# Designing a minibinder along the strand edge of a UspA family protein

Let's begin with a valine. It sits on an exposed strand edge of our target, a bacterial nucleotide-binding protein of the universal stress UspA family, and offers its backbone to a strand from the binder. Every structure and outcome we discuss is computed, and none has been checked by experiment.

Here is the target: MLKILIAVDGSELSLDGVHHALALVRQGLKASIVLANVQEPATLYELVTTRDPDLIAAASLEAGDHLMASARALLDAAGVAYETDVGVGDVAHTLVDMIERSGSDMIVIGAKGQGAISSALLGSVSQEVAHASPVPVTIVKHADPRDASDGDMAEDVPD

And here is the starting minibinder, 83 residues long: SDYYYEKTRRLYLDLLEGIEGFEVRMDGPDVAVVVAKDPETARRVLRRLARALLLGDSPEARRLRRLYERRGGRAVFYVKTRN

In silico complex, binder last:
């Protein structure tokens, strides 16, 4: 059984990874999931140093919690076994640490992009993880409506 | 070695005073894994530890911050949920 770590959170990380893993499971892949979320202290520090209690309550912890809840709901509905792992630290280094600690066989991360291959299509986190990961990295893209002319069948690997 | 392991584990238990439904496991001397019984407990644990790290002024919070700084910004705790 493969253990797949899926990064959920941030502008460069999304639920697309969960959808991709579920599509593979529906095709017969035997897998268990680690849902990983990393909260960066620099982002939280700015939010929590304001004196506005409403801003503190809306800190990144709540935003990450909403994304994690959505991911859990998708996996629950599919009956896929999973565990969750949340850390506070530098995102790329913490994700690599999570891979090693969990014994995951691969990591799935989302990417933002317009379909064409270029360094601008990968966020800094996905680039750093692809460089540093000790295991295979699957970067999940989704069709941009502005790239509708991309009828590339040979490149329709399971997202 | 064993002394630092238990002292760090106790730090997390002190920071999490008043919360129930979790256990603390150490992964080496510098990293704690907090296993919560459900997502709601995990959220309370994460919020408590994150606020201690970022805003805390107690001796326990300052120790947590020193651990974090020693790791160069790598996480010193993880929060997991049992299914």
């Amino acid at each position: 059984m493969l253990k797949i770590l899926i990064a959920v959170d941030g502008s460069e990380l999304s639920l697309d990874g969960v959808h991709h893993a579920l599509a593979l499971v529906r095709q017969g892949l035997k897998a268990s999931i680690v849902l990983a979320n990393v909260q960066e202290p620099a982002t939280l520090y700015e939010l929590v140093t304001t004196r506005d209690p409403d801003l503190i309550a809306a800190a990144s912890l709540e935003a990450g919690d909403h994304l994690m809840a959505s991911a859990r709901a998708l996996l629950d509905a599919a009956g896929v076994a999973y565990e969750t792992d949340v850390g506070v630290g530098d995102v790329a280094h913490t994700l690599v640490d999570m891979i090693e600690r969990s014994g995951s066989d691969m990591i799935v991360i989302g990417a933002k992009g317009q379909g064409a291959i270029s360094s601008a299509l990968l966020g800094s986190v996905s680039q750093e993880v692809a460089h540093a990961s000790p295991v295979p990295v699957t970067i999940v893209k989704h069709a941009d409506p502005r790239d509708a002319s991309d009828g590339d069948m040979a490149e329709d690997v399971p997202d | 070695s064993d002394y630092y392991y238990e002292k760090t584990r106790r730090l997390y238990l002190d920071l999490l005073e008043g919360i129930e439904g979790f256990e603390v496991r150490m992964d080496g001397p510098d990293v704690a894994v907090v296993v919560a019984k459900d997502p709601e407990t995990a959220r309370r644990v994460l919020r408590r530890l994150a606020r201690a790290l970022l805003l805390g002024d107690s001796p326990e919070a300052r120790r947590l911050r020193r651990l974090y700084e020693r790791r160069g910004g790598r996480a010193v705790f993880y929060v997991k949920t049992r299914n």

That valine is the target's Val86, hydrogen-bonded to Val79 in the binder's third strand. Alongside, the binder's second helix covers target Pro41 and Leu61. We build each variant on the best design so far, which we call the parent.

## The paired strand and the helix beside it

Relative to the starting parent, A75Q with Y78M makes a far poorer predicted binder. Binder Ala75, in the loop before the strand, only grazes target Val88, Gly89 and Thr94, while Tyr78 lies across target Asp85, Gly87, Thr94, Met98 and Arg101. The variant has no reliable placement on the target. Glutamine may crowd the loop, or flexible methionine may be a poor substitute for a flat ring.

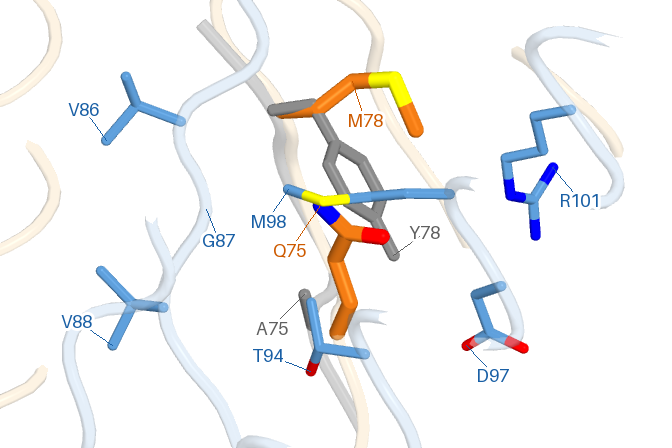
Y78M and A75Q near target Gly87, Thr94 and Met98, with old side chains gray, new ones orange and target residues blue. In every panel, a dashed line is a polar contact in that particular model; some don't hold up in repeat predictions, and the text doesn't count them.

If you make D27Y and L53F, predicted binding goes down. In the binder's first strand, Tyr27 still touches target Arg101 but cannot form the salt bridge that aspartate did. On the helix, Phe53 reaches target Pro41, where leucine brushed Val88. Binder Lys80 also loses its bridge to target Asp85, so lost charge pairing may outweigh the new contact.

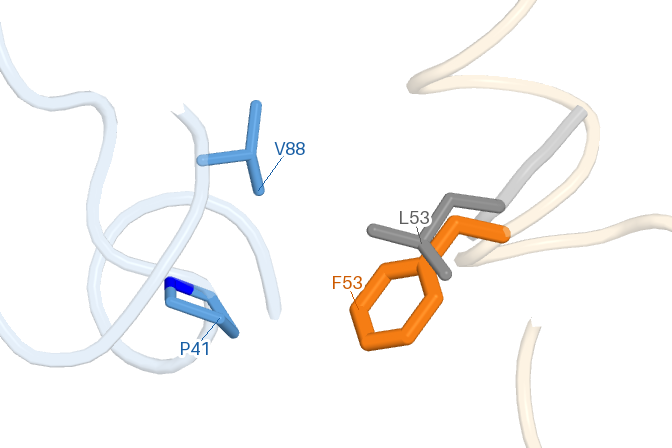
L53F beside target Pro41 and Val88.

If we introduce R47F and Y78F, the prediction is tighter binding. Helix residue Arg47 rested against target Leu61, and phenylalanine extends that contact to Asp54 and Ala57. Phe78 keeps the tyrosine's partners without its hydroxyl, though binder Tyr68 leaves target Pro41. Broader nonpolar coverage at 47 is a plausible explanation, but the replacements are not tested apart. Both go into the new parent.

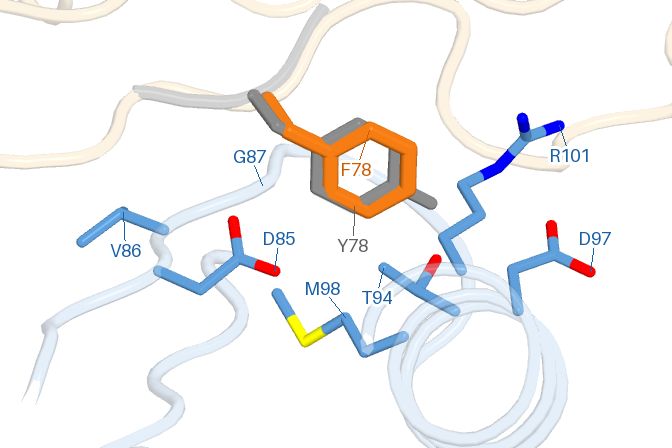
Y78F among target Asp85, Gly87, Thr94, Met98 and Arg101.

In comparison to the parent, the binder carrying R74Y and K80Y shows a large loss of predicted affinity. Loop residue Arg74 pairs with target Asp97, and strand residue Lys80 with target Glu83 and Asp85. No dependable pose emerges, perhaps because neutral tyrosines leave these acids without positive partners.

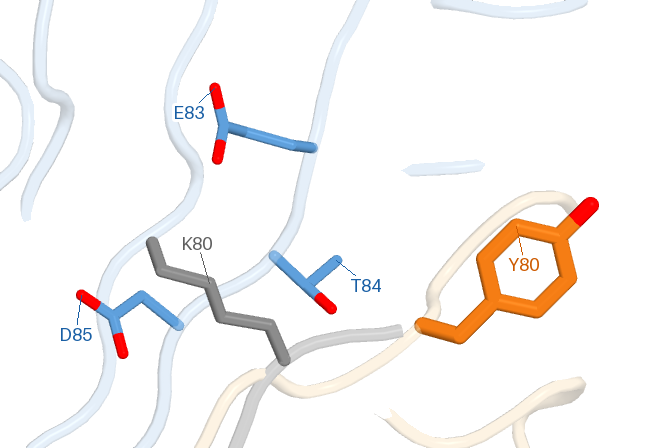
K80Y, laid onto the parent's pose, near target Glu83, Thr84 and Asp85.

The combined L46V and L54V change seems to help predicted binding. Both shorten the binder's helix side chains. Val46 still meets target Val86, and Val54 keeps Pro41 and Leu44 while giving up Val48. Binder Ala50 now reaches target Leu61 and Tyr68 regains Pro41, although Phe47 loses Ala57. The helix may settle more comfortably, and we carry both valines forward.

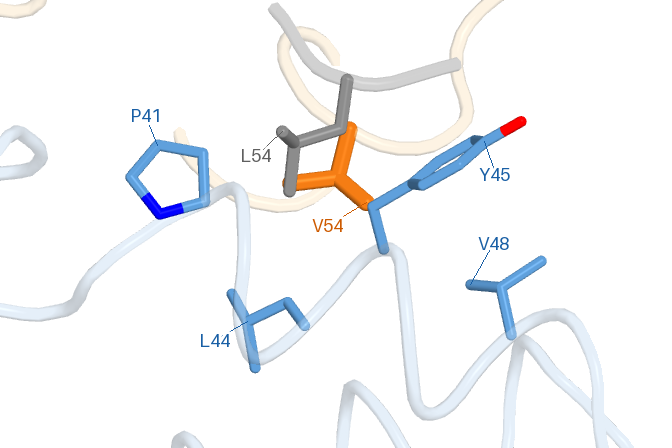
L54V near target Pro41, Leu44 and Val48.

## The strand and the loop leading into it

With A75I and F77V in place, predicted binding falls sharply. In the parent, Ala75 sits against target Thr94 and Phe77 against target Val88. The variant cannot be placed with confidence. We have added bulk at one spot and removed it at the other, and either could spoil the fit.

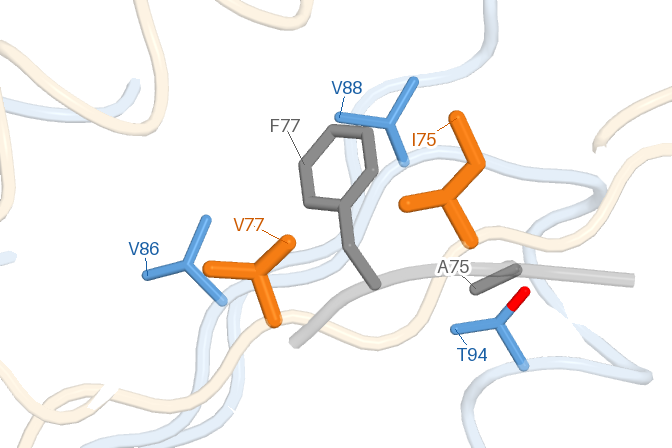
A75I and F77V, laid onto the parent's pose, near target Val86, Val88 and Thr94.

Relative to the parent, F77N with K80R gives a much poorer binder in the model. Small, polar Asn77 only skims target Val86, Gly87 and Val88, giving up the ring's hydrophobic contact. Arg80 keeps the salt bridge to target Asp85 but loses Glu83. Both losses may matter, and a new contact between binder Asn83 and target Tyr82 does not compensate.

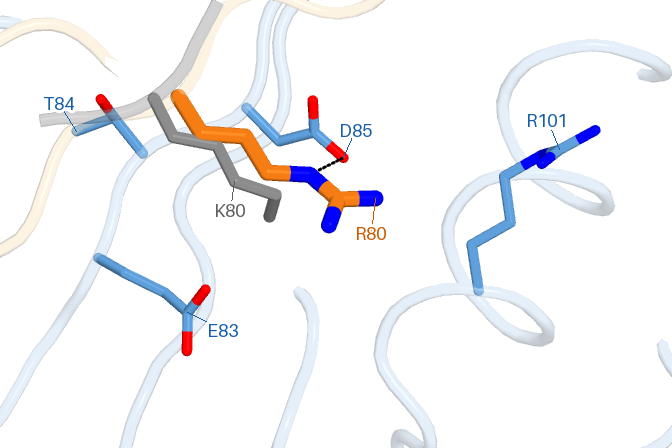
K80R near target Glu83, Thr84 and Asp85.

If you make A50Q and A75V, computed binding drops steeply. The binder's alanines touch target Leu61 and Thr94 respectively, and the variant has no convincing pose. Glutamine brings a polar group to a greasy patch. And since glutamine, isoleucine and valine at 75 all accompany large losses, that loop position probably has little room.

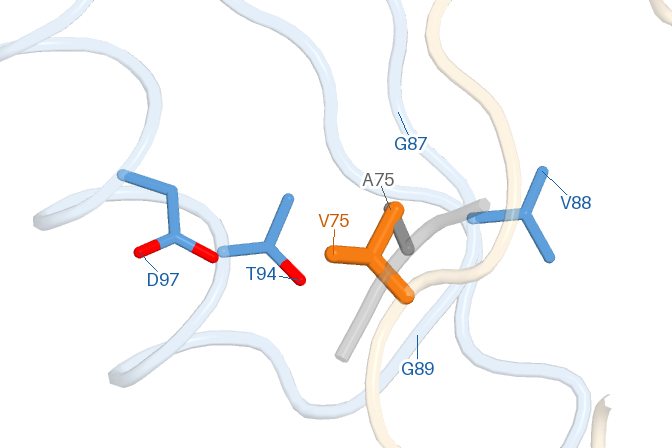
A75V near target Gly87, Val88, Gly89 and Thr94.

## The strand's side chains and the far end of the helix

If we introduce L55A and F78H, we see roughly steady predicted binding. At the far end of the binder's helix, Leu55 touches target Val48 and Asp54, while alanine just grazes Val48. Binder Ala50 also loses target Leu61. His78 gives up target Thr94 and Arg101, but stays against Met98 and Asp85 and hydrogen-bonds to the latter. A polar ring seems acceptable here, and the parent stays.

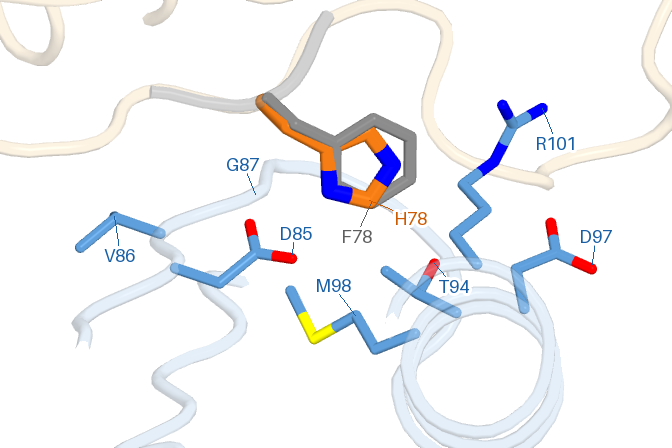
F78H near target Asp85, Thr94, Met98 and Arg101.

Compared with the parent, the binder carrying F78M and K80E shows a severe loss of predicted affinity, with no trustworthy pose. Methionine removes the ring lying against target Met98 and its neighbours. Glutamate puts a negative charge where lysine paired with target Glu83 and Asp85, so repulsion is a likely contributor.

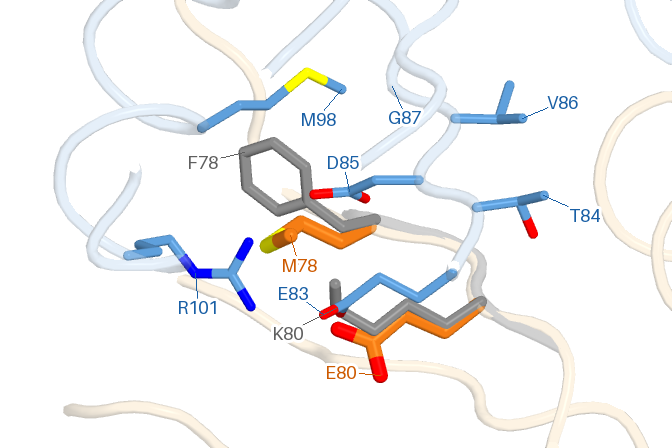
F78M and K80E, laid onto the parent's pose, near target Glu83, Asp85 and Met98.

The L55K and F78L change seems to hurt predicted binding badly, and the pose is again uncertain. Lysine brings a charge to the leucine's place beside target Val48 and Asp54. Leu78 is hydrophobic but lacks the flat face that phenylalanine presents to target Thr94 and Met98. Shape may matter there, though we cannot apportion the loss.

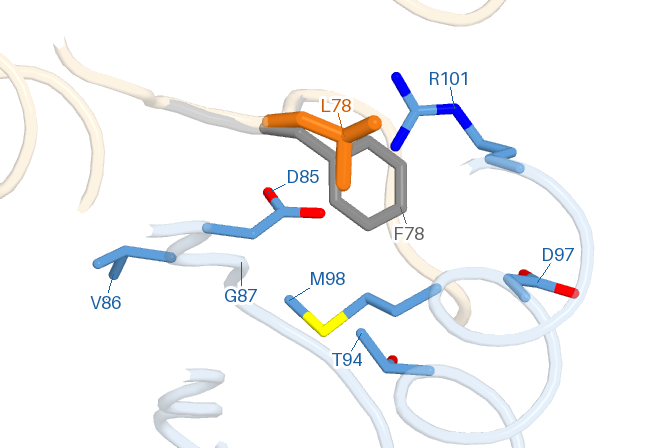
F78L, laid onto the parent's pose, near target Asp85, Thr94, Met98 and Arg101.

With L55V and V79Q in place, modelled binding falls a long way. Val55 keeps target Val48 but loses Asp54, and Gln79 retains the backbone bond to target Val86. Binder Phe47 regains target Ala57 as Ala50 loses Leu61. These small shifts do not explain the drop. Since an earlier variant tolerates alanine at 55, we might suspect glutamine, which favors strands less than valine does.

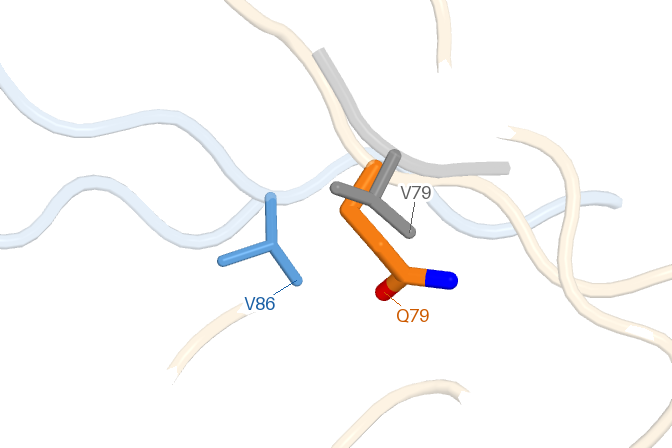
V79Q opposite target Val86.

Relative to the parent, F77W with K80Y yields a far weaker predicted binder, with no well-defined pose. Tryptophan may be too large for the phenylalanine's place against target Val88. Tyrosine again removes the charge facing target Glu83 and Asp85, so we cannot judge the tryptophan alone.

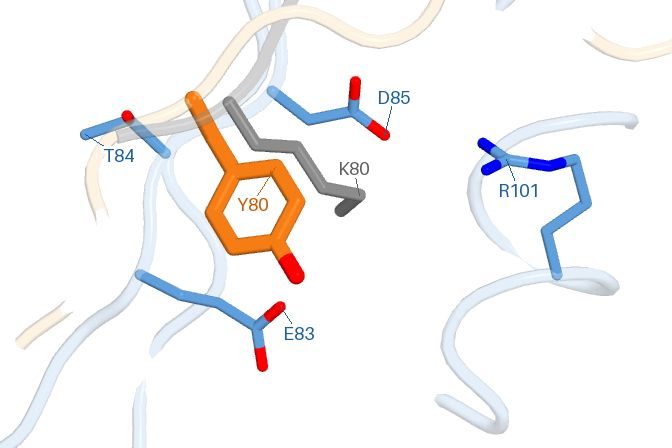
K80Y, laid onto the parent's pose, beside target Glu83, Thr84 and Asp85.

## The helix face and the edges of the site

If you make A50Y and L55F, predicted binding goes up. Binder Ala50 touched only target Leu61. Tyrosine also reaches Gln39, Pro41, Ala57 and Val88, and hydrogen-bonds to the target backbone at Glu40 and Ala42. Phe55 trades target Val48 and Asp54 for Leu47, Pro53 and Ile56, while binder Val54 loses target Leu44. The rings appear to fill unused space, with the tyrosine hydroxyl adding a polar anchor. Both join the parent.

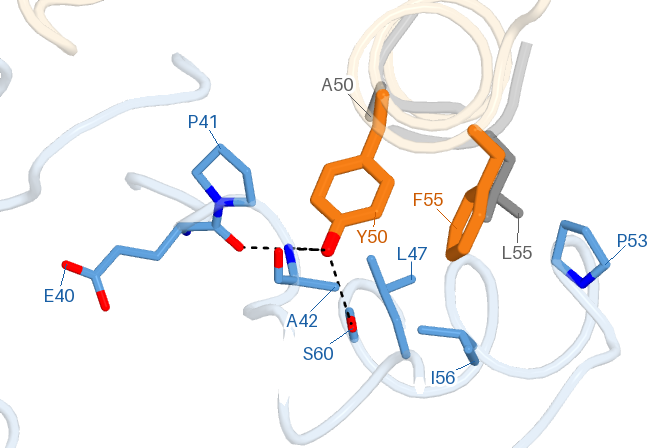
A50Y and L55F among target Glu40, Pro41, Ala42, Leu47, Pro53 and Ile56.

If we introduce V31A and R74K, predicted binding holds about steady. In the binder's second strand, Ala31 keeps only a trace of valine's contact with target Arg101. Lys74 stays against target His93 but loses the bridge to Asp97. Binder Tyr50 also loses its bond to target Glu40, and Phe78 its contact with Thr94. These contacts seem dispensable here, but with no gain we keep the parent.

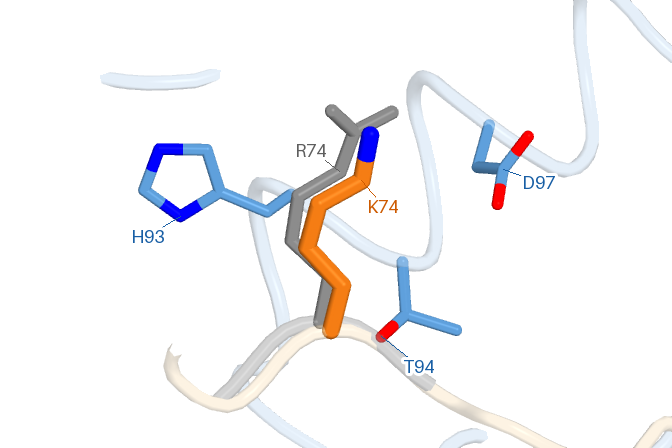
R74K near target His93, Thr94 and Asp97.

In comparison to the parent, the binder carrying Y50L and R51Q shows a loss of predicted affinity. Leu50 touches target Gln39, Leu44 and Val88, but gives up Pro41, Ala57, Leu61 and the backbone hydrogen bonds. Next door, Gln51 turns a salt bridge with target Asp54 into a hydrogen bond. Binder Phe55 loses target Leu47, and Ala75 and Phe78 lose Thr94. The result fits a role for the tyrosine, though the lost charge may contribute.

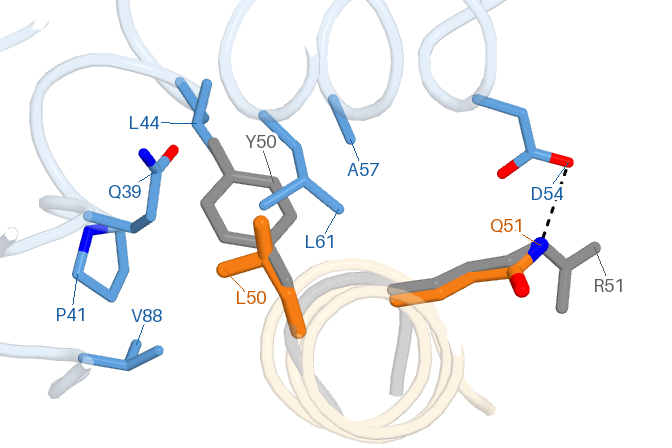
Y50L and R51Q near target Gln39, Pro41, Asp54 and Leu61.

## The neighbouring rings on the strand

The F77I and F78N change seems to hurt greatly in the prediction, leaving no reliable pose. Isoleucine replaces the ring against target Val88, and asparagine the ring against Asp85, Met98 and Arg101. Asparagine can form hydrogen bonds as histidine does, but it offers less flat surface.

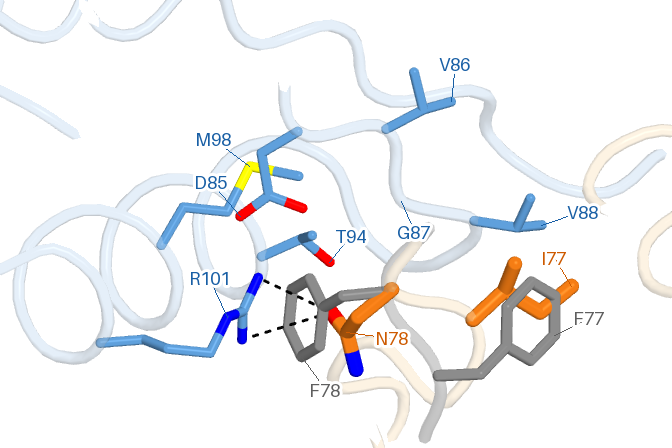
F77I and F78N near target Asp85, Val88, Met98 and Arg101.

With F77L and F78L in place, predicted binding falls heavily, and the binder again cannot be positioned with confidence. Both side chains facing target Val88 and Met98 remain nonpolar, so hydrophobicity alone appears insufficient for this pair.

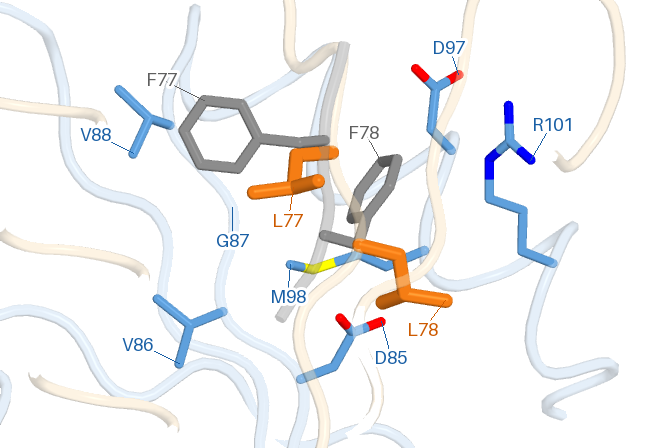
F77L and F78L, laid onto the parent's pose, near target Asp85, Val88, Met98 and Arg101.

## The resulting design

The best design carries L46V, R47F, A50Y, L54V, L55F and Y78F. It is predicted to bind far better than the start, with a confidently modelled interface.

Here is its sequence: SDYYYEKTRRLYLDLLEGIEGFEVRMDGPDVAVVVAKDPETARRVVFRLYRALVFGDSPEARRLRRLYERRGGRAVFFVKTRN

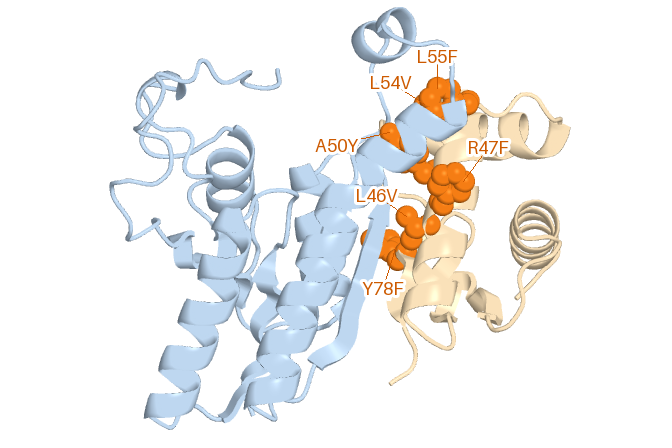
The whole final complex, with the target pale blue, the binder pale orange and side chains that differ from the start as orange spheres.

So what does this target want? Our replacements all come in pairs, so each preference is an inference. The predictions favor a binder strand paired with target Val86 through Val79, flanked by Phe77 against target Val88 and a ring at 78 against target Met98. Phenylalanine, tyrosine and histidine all serve at 78. They also favor a small alanine at 75 and a lysine at 80 facing target Glu83 and Asp85.

On the binder's helix, they favor compact valines at 46 and 54, phenylalanines at 47 and 55, and a tyrosine at 50 that spans target Pro41 and Leu61 and bonds to the loop backbone. The salt bridges from binder Asp27 to target Arg101 and binder Arg51 to target Asp54 look worth keeping, while positions 31 and 74 tolerate conservative changes.

Finally, the predictions argue against enlarging binder Ala75, replacing Phe77 or Lys80, putting glutamine at 79, or giving up the ring at 78.